A proline in a short helix near the N-terminus marked the binding site on the target, a GCN5 family acetyltransferase from Alphaproteobacteria. The binder was a 64-residue minibinder. All structures were predicted, and all effects on binding were computed from them rather than measured.

Target sequence: MTLRPARPDEAEALTDLVMRSKQSNGYDDAFMAACADELRVTPSRIAAGNFWVAVAQGALRGCVTLDPDRATGQGTISTFFIDPDAKRQGVGRALWGQVQAAARSQGMSLLKLDADPAAVSFYQAMGFETVREVPSGSIPGRVLPQMELTLPPEA

Starting binder sequence: MDEWVISFEFKGRRIYLFREKGKIYVYVENGPSSELFSDAKEELREYFGDDFEEVMREIRRRLR

Predicted starting complex, target first:
């Protein structure tokens, strides 16, 4: 398994991966259509950096992004998806290691994300805690747990 | 206008050209990223050095 930056010509394949992963949480087609714009991966987002993929046997198995806010020293994980067919193969742990290392090297003191309820236990295992509820960006009336993890400075 | 991504090799480097929201961007794999014909061309010039004019001719040829 290889971790590397995403490539701009992978935007469509990554959008397909993200959509399949999200839908595997039990969402119907109408729900998926309503959040499709939010989930779309674009070449410009890839080119901006902090976008990693896990590749095994020539196939994309997962991806993760980090959006820094340099004014506050915070980072947002806005995309973290694993191919449903590749779960329990260490892909999530590997991508988490990459994004955590990048966040530390970029001087971030706090990570935050808006979690799909199906993923809360995964983020809790990585040390995140729910700190508030926020509105969904795509589904009116839906709220999501906003989770945070403090990154203590290295001694 | 249609959104697209193309790529080509230039002296061992993969270069991506893509159109997004009416603008054309250049991304060099493991290198700088810039909007084509923008102020960020200086990053491409510094990156390619003496090869800059040749890579720009290749880019223009692929854009028609």
């Amino acid at each position: 398994m290889t971790l590397r930056p995403a490539r701009p010509d992978e935007a469509e394949a990554l959008t397909d991966l993200v959509m399949r992963s999200k839908q595997s949480n039990g969402y119907d087609d109408a729900f998926m259509a309503a959040c499709a714009d939010e989930l779309r991966v674009t070449p410009s987002r890839i080119a901006a950096g902090n976008f990693w993929v896990a590749v095994a046997q020539g196939a994309l198995r997962g991806c993760v992004t980090l959006d820094p806010d340099r004014a506050t020293g915070q980072g947002t994980i806005s995309t973290f998806f694993i191919d449903p067919d590749a779960k329990r193969q260490g892909v999530g742990r590997a991508l988490w290691g990459q994004v955590q290392a990048a966040a530390r090297s970029q001087g971030m003191s706090l990570l935050k994300l808006d979690a799909d309820p199906a993923a809360v236990s995964f983020y809790q295992a990585m040390g995140f805690e729910t700190v508030r509820e926020v509105p969904s960006g795509s589904i009116p009336g839906r709220v999501l747990p906003q989770m945070e993890l403090t990154l203590p400075p290295e001694a | 206008m249609d959104e697209w991504v193309i790529s080509f090799e230039f002296k061992g480097r993969r270069i991506y050209l893509f159109r997004e929201k009416g603008k054309i961007y250049v991304y060099v794999e493991n290198g700088p990223s810039s909007e084509l014909f923008s102020d960020a061309k200086e990053e491409l010039r510094e990156y390619f050095g003496d090869d800059f004019e040749e890579v720009m001719r290749e880019i223009r040829r692929r854009l028609r």

The site comprised the target's Pro8, Asp9, Pro43, Ser44, Ala47 and Ala48 in helices, and Arg7, Arg40 and Thr42 in loops. The binder faced it with three strands and their adjoining loops. Each trial mutated the best binder so far, termed the reference, and was compared with it. Below, mutated residues are the binder's and the residues they contact are the target's.

Trial 1 combined V5Q+S33N. Val5, on the first strand, rested against Pro8, Asp9 and Pro43, while Ser33, in a loop, grazed Ala47. As a result of the pair, predicted affinity fell sharply. No reliable complex was obtained. A polar glutamine may suit the two proline rings poorly, although neither mutation was tested alone.

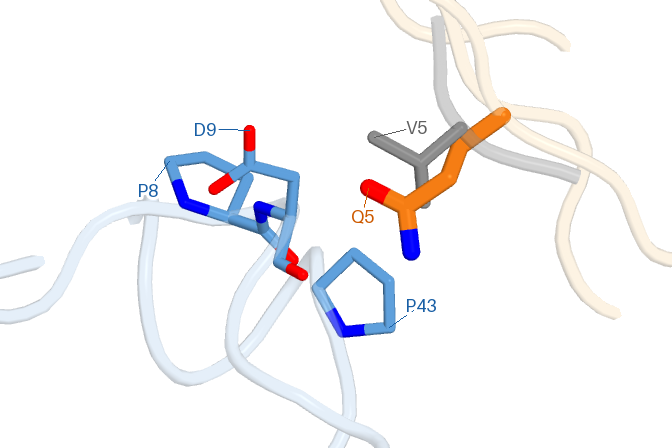
V5Q beside target Pro8, Asp9 and Pro43, with the old side chain gray, the new one orange and target residues blue. The close-ups each come from a single predicted structure, whose polar contacts are dashed; the text follows the consensus of the predictions, so the two can differ.

Trial 2 introduced E20F on the second strand, where Glu20 hydrogen-bonded to both the backbone and side chain of Ser44. According to the prediction, the variant bound far worse than the reference. Its placement was uncertain, probably because a phenyl ring cannot accept those hydrogen bonds.

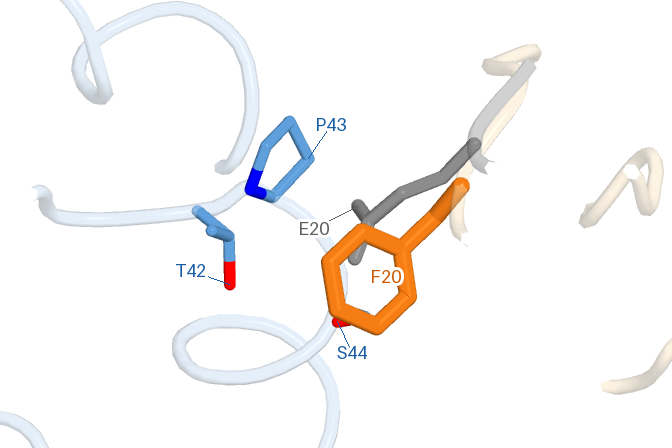
E20F laid onto the reference pose, near target Thr42, Pro43 and Ser44.

Trial 3 tested S34A at a loop serine with no persistent target contact. Given this mutation, the binder was expected to bind better, and the variant became the reference. Ala34 made no lasting contact either, so the contacts did not explain the gain.

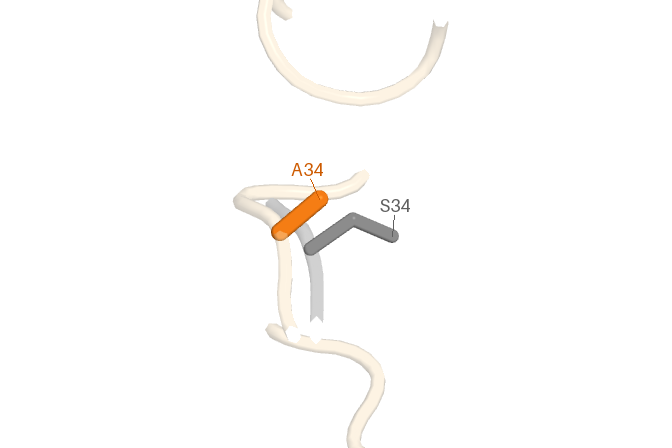
S34A, with no target residue close enough to draw.

Trial 4 paired E3D+S33G. Glu3, in the N-terminal loop, had formed a salt bridge with Arg40 in the starting design but only brushed it in this reference, and Ser33 lightly touched Ala47. With these mutations, predicted affinity toward the target was reduced. Neither new residue held a contact, perhaps because both shorter residues fell out of reach.

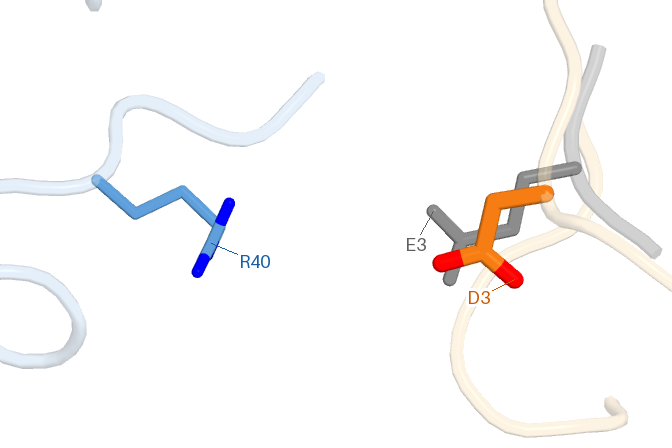
E3D near target Arg40.

Trial 5 applied S33G+F52V. Ser33 again just reached Ala47, and Phe52, in the second helix, had no stable target contact. Predicted affinity increased as a result, and both mutations were carried forward. Gly33 still grazed Ala47 and Val52 made no steady contact, while the binder's Phe18 lost its packing against Ala47 and its Glu29 lost a salt bridge to Arg7. The gain was therefore not explained by contacts, but it suggested that this salt bridge was dispensable.

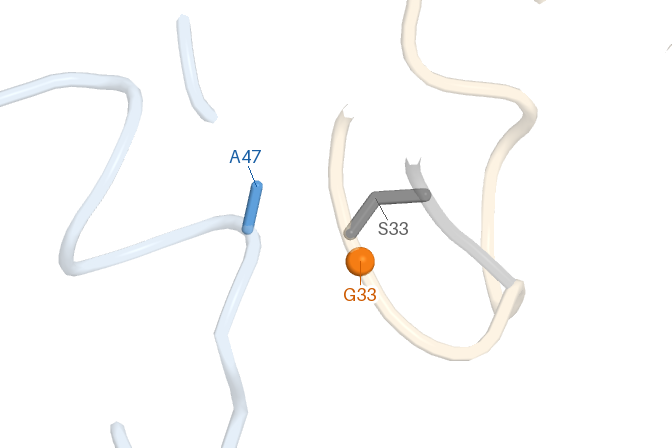
S33G near target Ala47.

Trial 6 examined V5I+Y27W. Val5 lay against Pro8, Asp9 and Pro43, and Tyr27, on the third strand, against Pro8 and Ala47. The variant was predicted to bind much more weakly than the reference. Trp27 kept both partners, whereas Ile5 kept Pro8 and Asp9 but lost Pro43. Extra bulk at either position may have disturbed a close fit around Pro8.

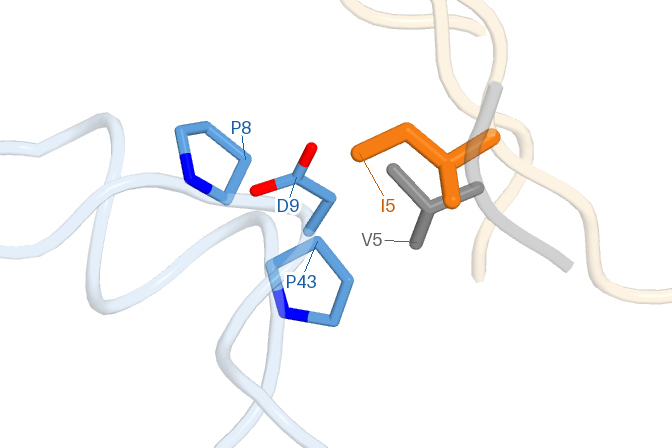
V5I beside target Pro8, Asp9 and Pro43.

Trial 7 made the single mutation L17I on the second strand, where Leu17 had no regular contact with the target. A binder given this change was expected to bind far worse. The complex could not be modelled with confidence. Leu17 lay between the binder's interface residues Tyr16 and Phe18 and presumably faced the core, so a differently branched side chain may have shifted the strand.

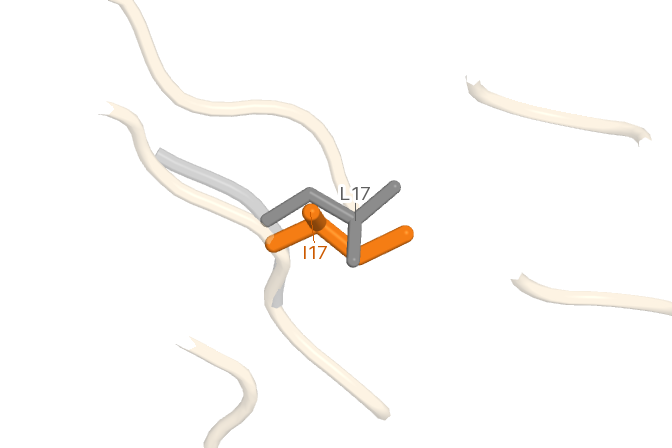
L17I, with no target residue within drawing range.

Trial 8 introduced E3L at a glutamate that, in the current reference, again formed a salt bridge with Arg40. As a result, much of the predicted affinity was lost. No dependable binding mode emerged, plausibly because a hydrophobic residue had replaced a negative charge beside the arginine.

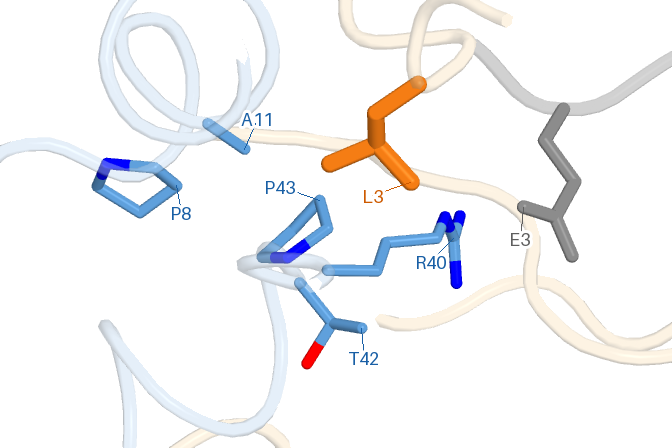
E3L laid onto the reference pose, near target Pro8, Ala11, Arg40, Thr42 and Pro43.

Trial 9 combined F18S+G33Y. Phe18, on the second strand, covered Pro43 and Ser44, and Gly33 skimmed Ala47. The pair caused a large drop in computed affinity. The binder had no well-defined position. Serine probably left Pro43 without a nonpolar partner, though tyrosine could also have crowded the loop.

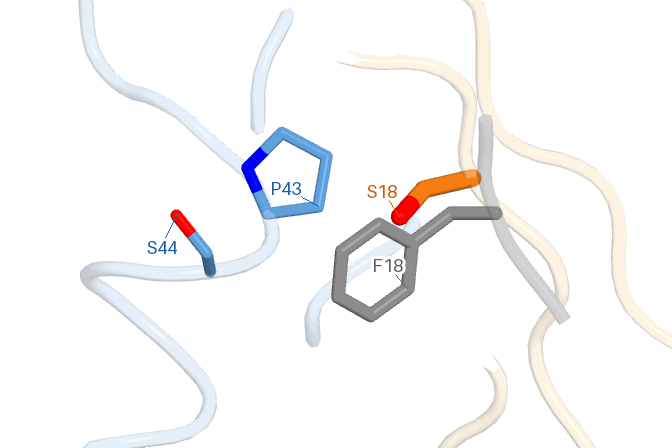
F18S beside target Pro43 and Ser44.

Trial 10 tested S7R+E20Y. The binder's Ser7, on the first strand, marginally contacted Asp9, and Glu20 hydrogen-bonded to Ser44. According to the prediction, binding was far poorer than in the reference. Docking was unreliable despite the opportunity for a salt bridge to Asp9. As with E20F, an aromatic ring probably could not stand in for the carboxylate, although the arginine may have contributed.

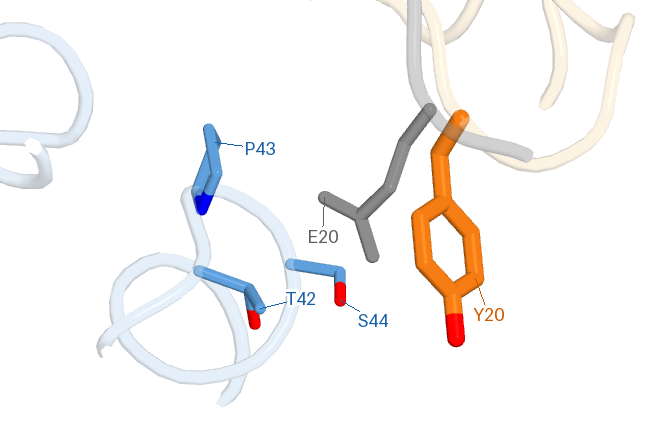
E20Y laid onto the reference pose, near target Thr42, Pro43 and Ser44.

Trial 11 applied G33A+A34Q to two loop residues that both lay at the edge of contact with Ala47. With these mutations, the binder was expected to bind much less well. No credible arrangement was found. The loop may have needed the flexibility of glycine, or lacked room for glutamine.

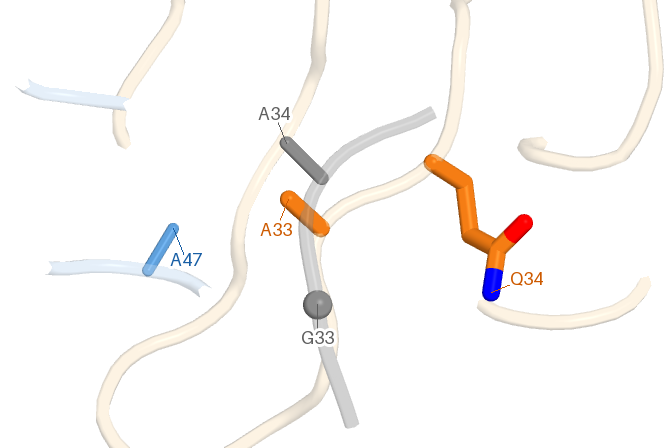
G33A and A34Q near target Ala47.

Trial 12 paired F18Y+Y27M. Phe18 sat against Pro43 and Ser44, and Tyr27 against Pro8 and Ala47. Predicted affinity toward the target declined steeply as a result. The new contacts could not be assigned reliably. Flat aromatic rings stack well on proline, so the flexible methionine was one possible cause, and an added hydroxyl at position 18 was another.

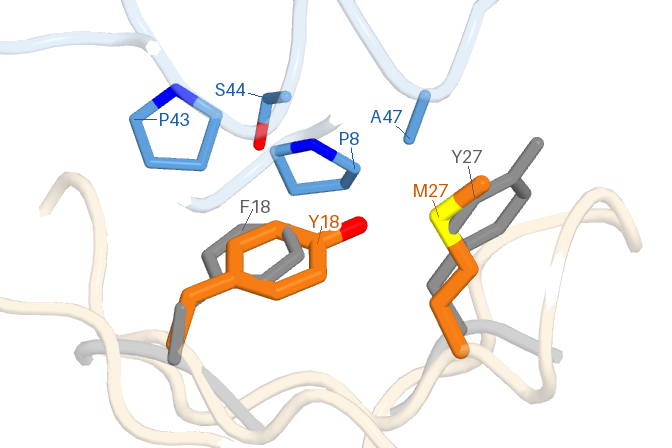
F18Y and Y27M among target Pro8, Pro43, Ser44 and Ala47.

Trial 13 examined V5T+E46R. Val5 contacted Pro8, Asp9 and Pro43, whereas Glu46, in the first helix, had no sustained target contact. Computed affinity decreased greatly. The binder's orientation was unresolved. Threonine has nearly the shape of valine, so its hydroxyl may have been unwelcome between the prolines, but an effect of the charge reversal could not be excluded.

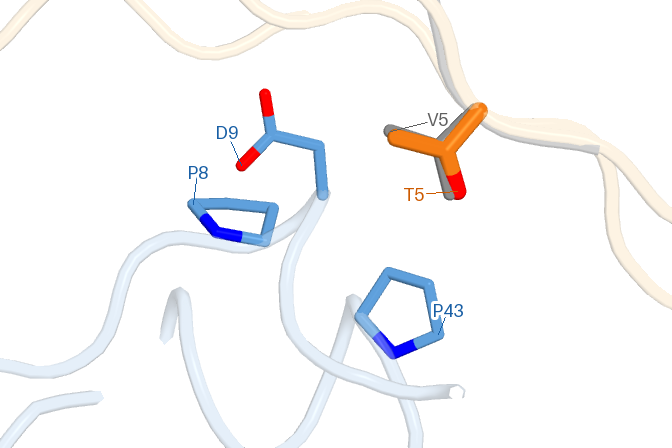
V5T laid onto the reference pose, beside target Pro8, Asp9 and Pro43.

Trial 14 introduced N30G+E35V at two loop positions, neither in steady contact with the target. The variant was predicted to bind better and replaced the reference. Neither new residue engaged the target consistently. An altered loop conformation was possible, but the contacts offered no explanation.

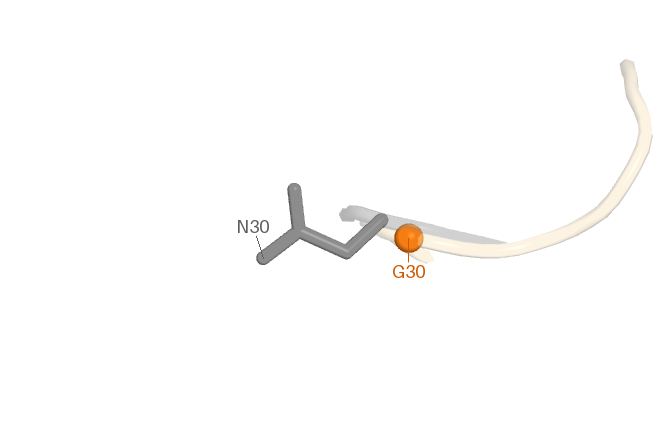
N30G, with no target residue near enough to show.

Trial 15 combined V5I+Y16R. Val5 met Pro8, Asp9 and Pro43, and Tyr16, on the second strand, lay over Pro8 and Asp9. Given both mutations, the binder was expected to bind far more weakly. No trustworthy complex resulted. Arginine removed a ring from Pro8 and brought positive charge near the target's Arg7, and isoleucine may again have been too large.

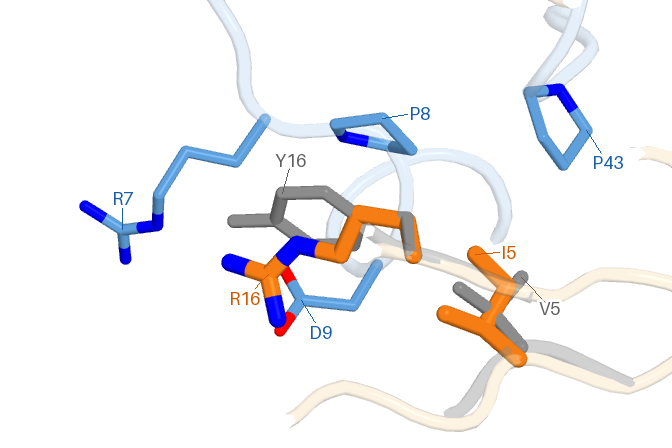
Y16R and V5I laid onto the reference pose, near target Arg7, Pro8, Asp9 and Pro43.

Trial 16 tested E3D+P32V. Glu3 formed its salt bridge with Arg40, and Pro32, in a loop, brushed Ala47 and Ala48. Predicted affinity was neither appreciably gained nor lost, and the reference was retained. Asp3 no longer held Arg40, and Val32 grazed only Ala47. Taken with E3L, this suggested that negative charge at position 3 mattered more than the salt bridge itself, unless valine had offset a loss.

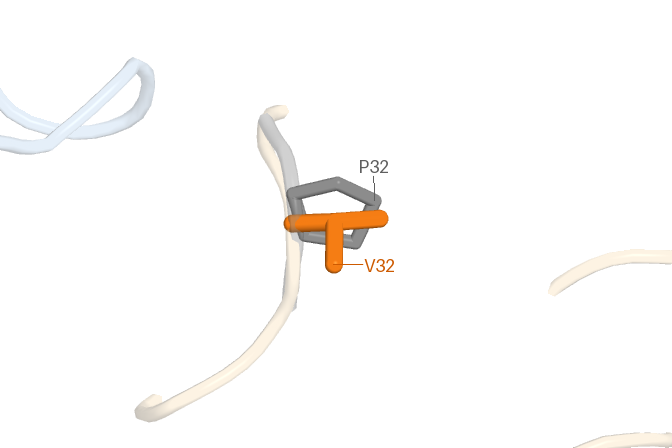
P32V, with no target residue close enough to draw.

Trial 17 applied G31M+P32E. Both loop residues made light contact with Ala47, and Pro32 also with Ala48. As a result of the pair, modelled affinity decreased. Both new residues just reached Ala47. The binder gained hydrogen bonds from Ser7 to Asp9 and between the backbones of Gly33 and Ala47, but Val5 lost contact with Pro8. The new bonds apparently did not compensate for that nonpolar packing.

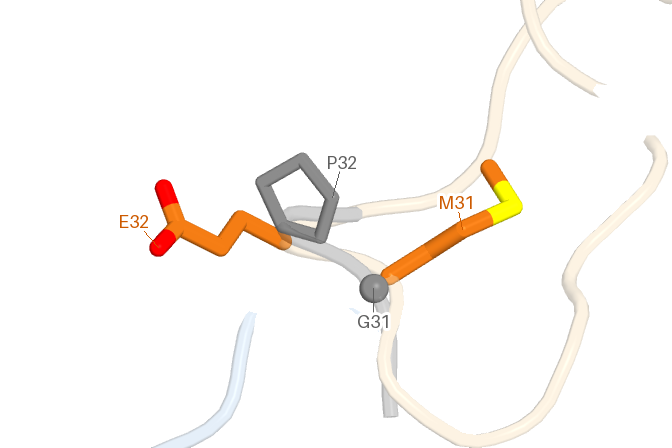
G31M and P32E, with no target residue within drawing range.

Trial 18 paired E3Y+Y27R. Glu3 was salt-bridged to Arg40, and Tyr27 rested on Pro8 and Ala47. According to the prediction, the variant bound far worse than the reference. Its binding mode was indeterminate. Loss of the acid near Arg40, or a charged residue on the nonpolar Pro8 and Ala47 surface, could have been responsible.

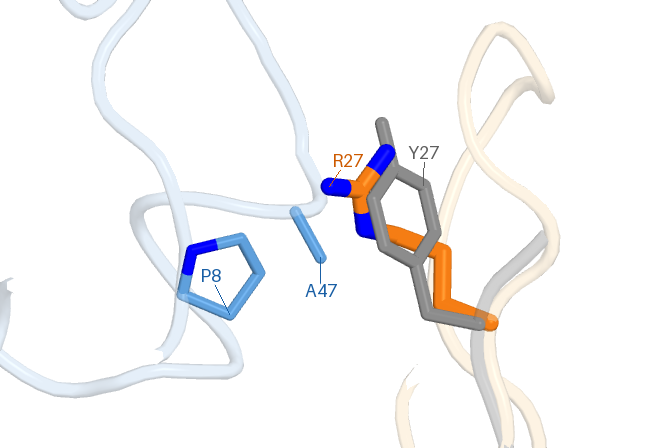
Y27R laid onto the reference pose, near target Pro8 and Ala47.

The best design came from trial 14 and carried N30G+S33G+S34A+E35V+F52V. It was predicted to bind far better than the starting design, with a confidently modelled interface.

Final binder sequence: MDEWVISFEFKGRRIYLFREKGKIYVYVEGGPGAVLFSDAKEELREYFGDDVEEVMREIRRRLR

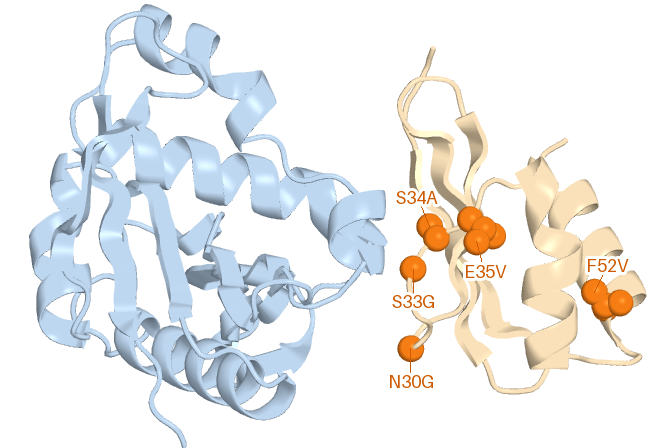
The whole final complex, with the target pale blue, the binder pale orange and side chains that differ from the start as orange spheres.

Overall, the predictions favored a close nonpolar fit around the target's two prolines, flanked by acidic residues. On the binder, this meant a compact valine at position 5 against Pro8, Asp9 and Pro43, with aromatic rings from Tyr16 on Pro8 and Asp9, Phe18 on Pro43 and Ser44, and Tyr27 on Pro8 and Ala47. Glu20 supplied hydrogen bonds to Ser44 and packing against Thr42, and Glu3 placed a negative charge at Arg40.

The predictions disfavored aromatic residues at position 20, uncharged residues at position 3 and isoleucine at position 17. Every variant that altered Val5, Tyr16, Phe18 or Tyr27 also fared far worse, even with conservative replacements, although each carried two mutations. The predicted gains came from outside the main contacts, chiefly in variants with small or nonpolar residues in the binder loop beside the target's Ala47.